Mutating a minibinder against a peptidase A2 domain protein

The target is a peptidase A2 domain-containing protein from the SAR202 cluster.

Target sequence: MSTFRYPIEIGDASRQRFESVEVWVDTGASYTLIPRSILESLGHSPTHDRSFRLADGSVVELGLAQVPMRIGVATTMVSCAIGNDETQPFLGATALEEFGLGVDPLNHTLVPVVLNLLGFKLEEHESC

Starting binder sequence: SSEKEIEEMKKELIEAIDEYIEELEEMMEELGDDNEDFAELARYRIKIAKLVKKYLENNPVEEEILEKVEEHFARQAMRMAREFAEAMAAEAAQ

This is the structural model for those sequences.
């Protein structure tokens, strides 16, 4: 299954300022990973550490932050692992669940997961 | 399951979706204009729920899919209740 890039926004704690971030959508990872510089610029700092398994099978300890995340018109709190500044950010499965989103593998985009269940695709040009 | 049982499941699901929409509208009314983020989320969830309801009203749907749609809305209701509680707590802290 291929991954793809998708724009999201991360907000400060008061949800008054948002930064746009292009992330890889990676349903093979349960967690979401965001570079420290982005999170620090929005005033976030780690609340605790957790162990994460990386793609090469190694385990690292990373800090976590709870941050407002906006995708489209929806904003909700998401737990993010804090990567170094060279990390390629990615959006994992638990964040998608918080938004009720799934992947459309044919069009490489995010869609409401319940519409995937019905085989129904939201058409922007034909929807009210 | 029989066709009659499946149609009853569909009717009950549509009623549950209507209740979900009403609950979100009530939550938005209670918070008022002071929480735009919650209102945008609620309107988005209502839009999707209405599309699902319209599809169910106009199309046959297999029993397994009805069960998964029901589970989806049950989870979304819990998430929206959490978001509402957080929004109410933030307003009370002002």

All structures and effects on binding described here come from a prediction model, and none has been measured.

Step 1 is I48→M, in the binder's second helix, where the isoleucine rests against target P112. Once this mutation is made, the predicted interaction is severely undermined. Methionine still reaches P112, so the list of contacts does not explain the drop. Its longer, more flexible chain may fit poorly where a compact, branched one sat. The starting design remains the parent sequence, the best so far and the basis for the next mutation.

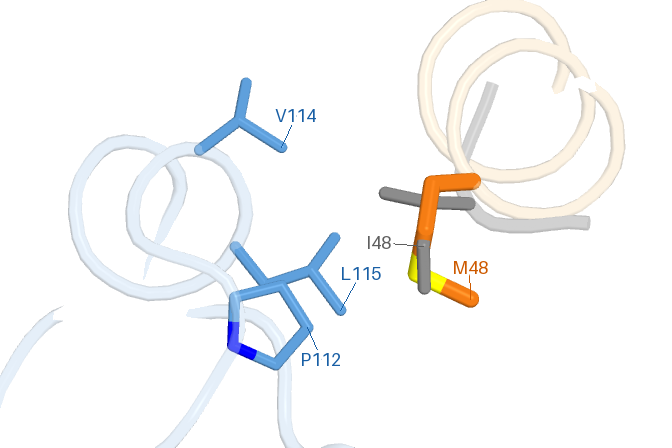
I48→M beside target P112, V114 and L115, with the old side chain in gray, the new one in orange and target residues in blue. Only one of the repeated predictions is pictured each time, with dashes for its possible hydrogen bonds; the text goes by what most predictions agree on, which may be fewer bonds.

Step 2, I48→V, shortens the same side chain over target P112. In the model, this seems not to matter for binding. Valine keeps the contact, and binder R79 gains a hydrogen bond to the backbone of target E98. Like isoleucine, valine branches at its β-carbon, which suggests that the site accepts a compact shape even with one carbon fewer. A tie leaves the parent sequence unchanged.

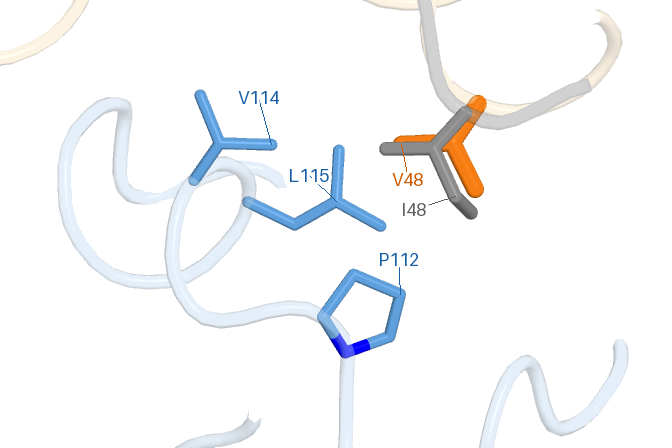
I48→V with target P112, V114 and L115.

Step 3 is Y55→M, farther along the second helix, where the tyrosine lies against target L118 and F120. The mutation likely makes the binder neither tighter nor looser. Methionine holds on to L118 but loses F120, while binder V61 comes into contact with L118. One nonpolar contact may be compensating for another. Y55 stays.

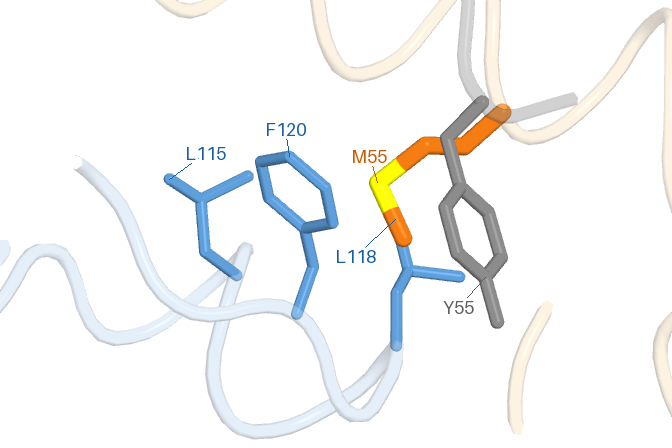
Y55→M with target L115, L118 and F120.

Step 4, D37→E, lengthens an acid in the second helix that forms a salt bridge with R15 in a target loop. The variant is predicted to bind about as strongly as the parent sequence. Glutamate preserves the bridge and also touches and hydrogen-bonds to target T75. The new bond may only offset the cost of ordering a longer side chain, and the mutation is set aside.

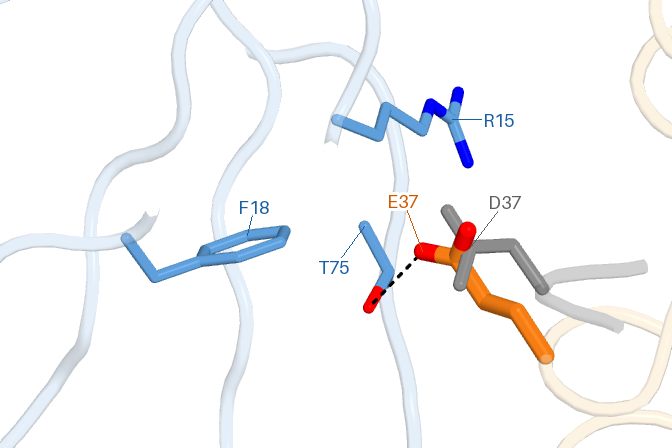
D37→E with target R15, F18 and T75.

Step 5 is Y55→H, which puts a smaller, more polar ring in place of the tyrosine on target L118 and F120. Following this mutation, the modelled binder holds the target about as strongly as before. Histidine touches both residues, and binder V61 again meets L118. Since methionine is also tolerated, neither tyrosine's hydroxyl nor a ring appears essential. The parent sequence is retained.

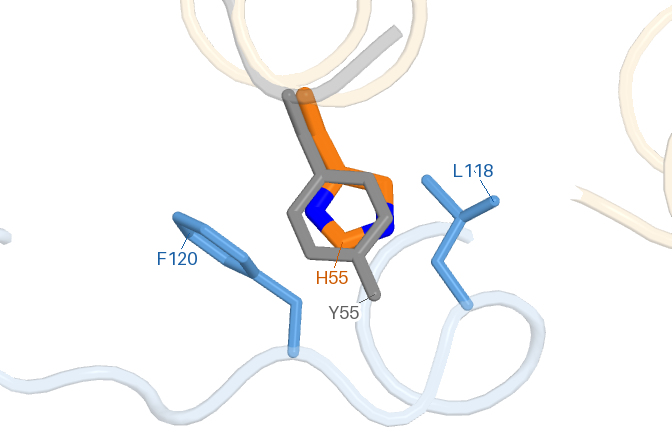
Y55→H with target L118 and F120.

Step 6, V52→M, changes a second-helix valine that nestles against V114 and L118 on a target helix. Given this mutation, the model expects greatly diminished binding. It cannot place the binder with confidence, so there are no reliable new contacts to read. Plausibly the two helices sit too close here to admit a longer side chain. V52 stays.

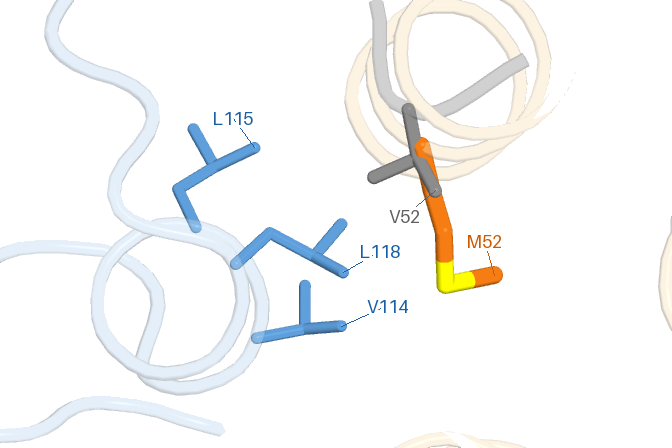
V52→M with target V114, L115 and L118.

Step 7 is I48→Y, bringing an aromatic ring to the position that touches target P112. With this mutation made, the predicted interaction is badly weakened. Again the model settles on no trustworthy arrangement of the complex. With valine tolerated and both methionine and tyrosine costly, limited room is the likeliest explanation. The parent sequence keeps I48.

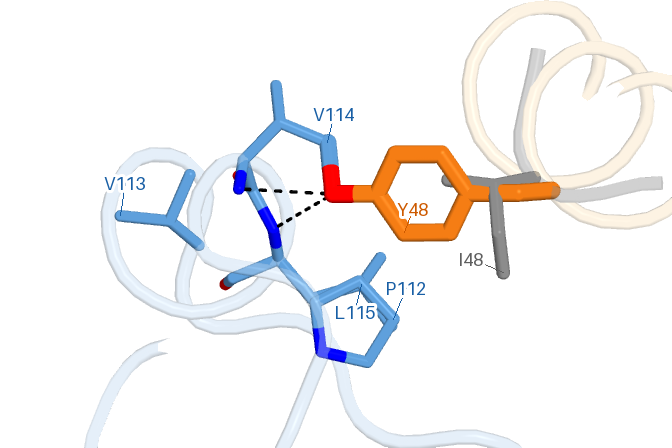
I48→Y with target P112, V113, V114 and L115.

Step 8, E83→Y, moves to the binder's third helix, where the glutamate touches and hydrogen-bonds to T76 on a target strand. This seems to make little difference to predicted binding. Tyrosine still leans on T76 but trades that hydrogen bond for bonds to target E98, including its backbone. The exchange appears roughly even, and it is not adopted.

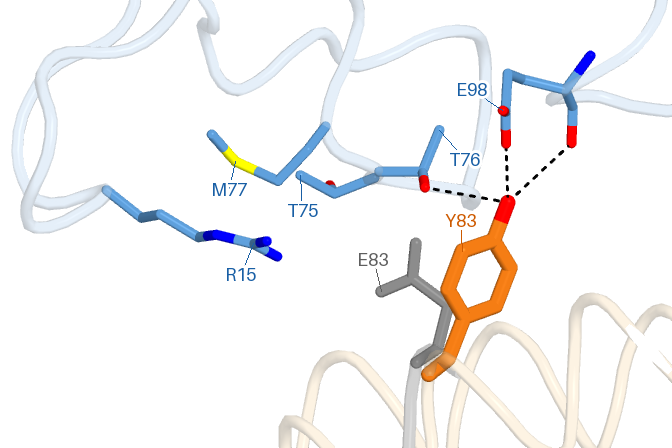
E83→Y with target R15, T75, T76, M77 and E98.

Step 9 is R45→Y, at a second-helix arginine that only brushes target E98, F99 and G100. The model suggests that this makes a looser binder. Tyrosine merely grazes target A74, although binder E40 now contacts target V73 and binder I48 contacts target L122. Those gains may not make up for removing a positive charge near the acidic E98. R45 stays.

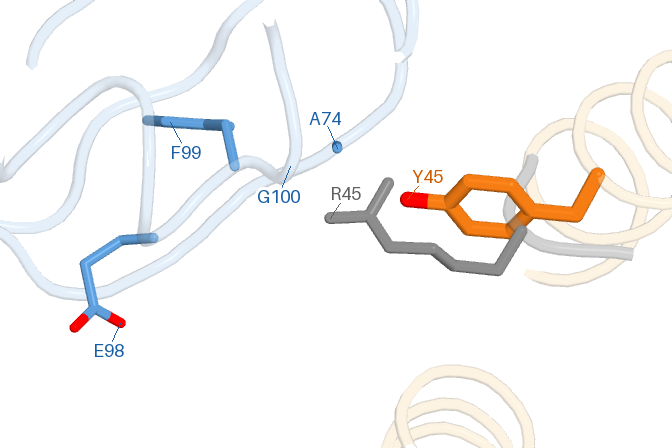
R45→Y with target A74, E98, F99 and G100.

Step 10, I65→V, trims a third-helix residue that lies just within reach of target L117 and L118. In the prediction, the variant probably binds as strongly as the parent sequence. Valine makes the same faint contacts, so the missing carbon seems to contribute little. The mutation is not carried forward.

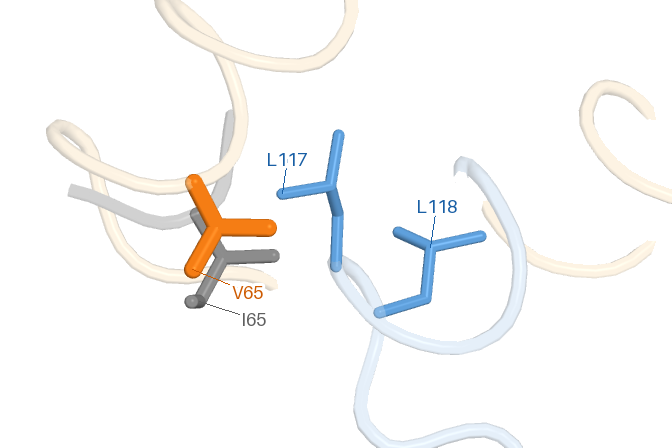
I65→V with target L117 and L118.

Step 11 is E86→K, a charge reversal at a third-helix position that skims target M77. Afterward, the binder is predicted to bind about as well as before. Lysine also only skims M77, and with an uncharged neighbor the sign of the charge probably matters little. E86 stays.

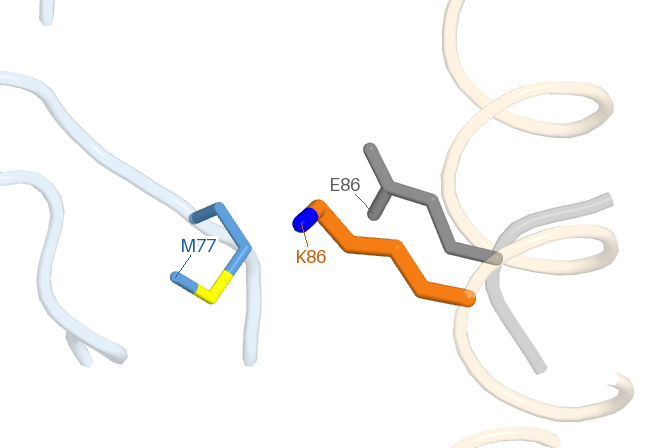
E86→K with target M77.

Step 12, Q76→H, alters a third-helix glutamine in slight contact with target E97 and G100. Given this mutation, the model expects diminished binding. Histidine lightly touches those residues and target F99, while binder L51 picks up target L115. The contacts offer no clear cause, though a short, stiff ring may be poorly placed to hydrogen-bond here. The parent sequence is unchanged.

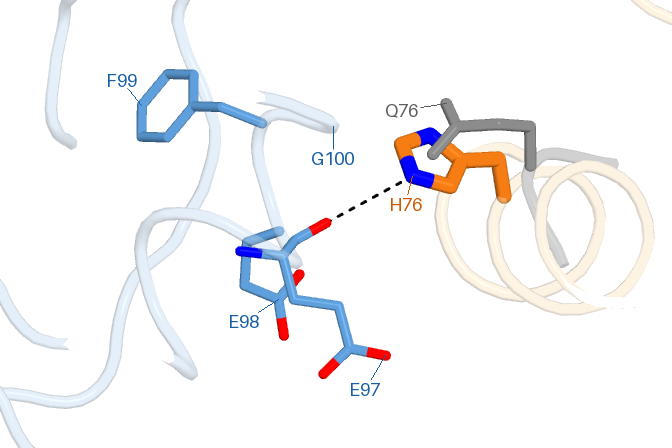
Q76→H with target E97, E98, F99 and G100.

Step 13 is I65→D, placing an acid where isoleucine grazes target L117 and L118. Once it is made, the modelled interaction is undermined. Aspartate forms a salt bridge with target K121 but no longer touches the leucines. Because valine is tolerated, the position probably prefers a nonpolar side chain, and aspartate is also a poor helix former. A new salt bridge is not necessarily a net gain, and I65 stays.

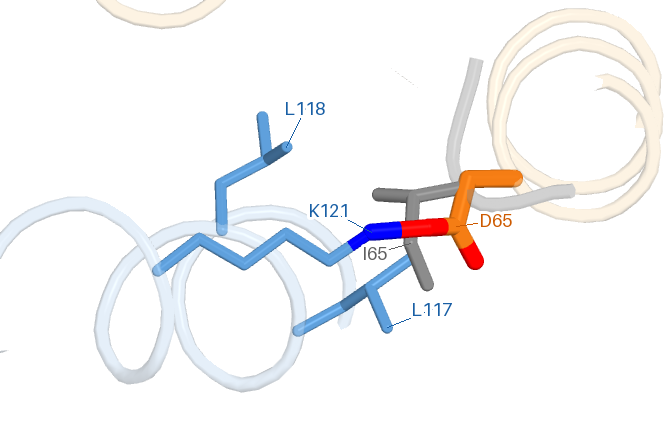
I65→D with target L117, L118 and K121.

Step 14, L41→T, replaces a second-helix leucine that sits against A74 on a target strand. According to the model, this seems to help binding. Threonine keeps the A74 contact and adds a hydrogen bond to the backbone of target T75. Its methyl group can pack while its hydroxyl pairs with a backbone group, something leucine's side chain cannot do, and this likely accounts for the gain. The T41 variant becomes the parent sequence.

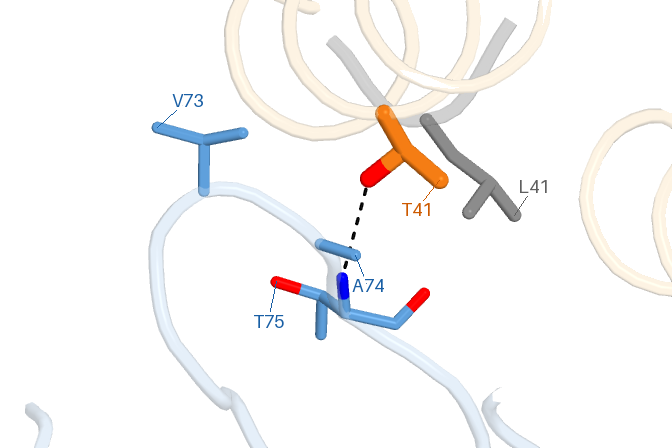
L41→T with target V73, A74 and T75.

Step 15 is K68→Q, in the third helix, where lysine lies along target L117. The predicted result is a binder neither tighter nor looser than the new parent sequence. Glutamine maintains the contact, suggesting that the carbon chain matters more than the charge at its tip. K68 stays.

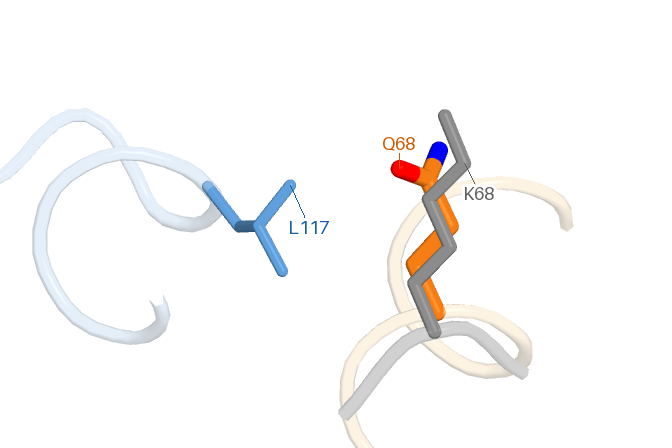
K68→Q with target L117.

Step 16, Q76→R, revisits the binder glutamine, which in this parent sequence lightly touches target E97, E98, F99 and G100. The variant is predicted to bind more strongly. Arginine hydrogen-bonds to the backbone of E97 and E98, although binder Y55 loses a hydrogen bond to the backbone of target L118 and binder E83 no longer packs against target T76. Arginine probably has the reach that histidine lacks, and its positive charge should suit these acidic surroundings. The mutation is kept.

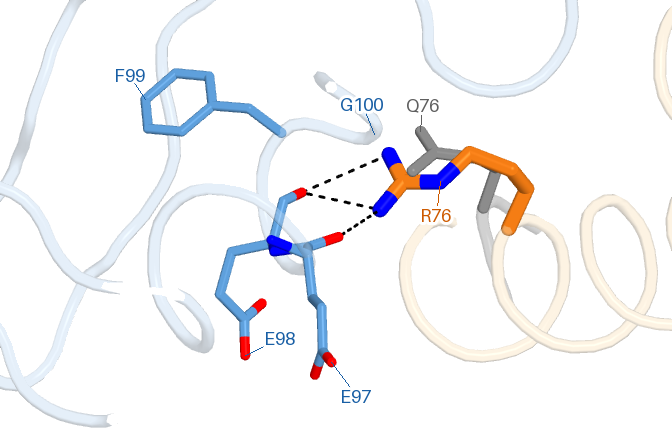
Q76→R with target E97, E98, F99 and G100.

The best design overall is L41→T + Q76→R, whose predicted binding is far better than that of the starting design, with a confidently modelled interface.

Final binder sequence: SSEKEIEEMKKELIEAIDEYIEELEEMMEELGDDNEDFAETARYRIKIAKLVKKYLENNPVEEEILEKVEEHFARRAMRMAREFAEAMAAEAAQ

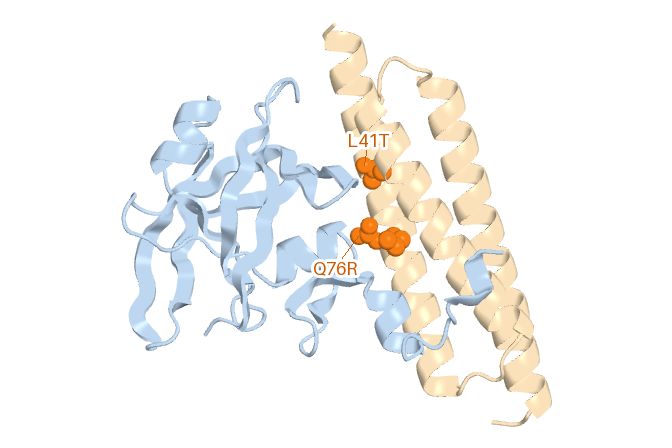
The final complex, with the target in pale blue, the binder in pale orange and the side chains that differ from the start as orange spheres.

For this target, the predictions favor compact nonpolar side chains against P112, V114 and L118: isoleucine or valine at binder position 48, and valine at 52. Binder V69 and H72 also cover target V114, and binder Y44 covers target V73 and A74, though these positions are untested. Binder positions 55, 68, 83 and 86 accept the substitutions tried, while 65 appears to need a nonpolar residue.

The predicted gains come from hydrogen bonds to the target's backbone. Threonine at binder position 41 pairs with target T75, and arginine at 76 pairs with target E97 and E98. That acidic stretch seems to welcome arginines: in the final model, binder R79 and R82 form salt bridges with target E98, and binder R45 bonds to the backbone of target F99. The predictions argue against longer or bulkier side chains at binder positions 48 and 52 above all, and also against tyrosine at 45, aspartate at 65 and histidine at 76.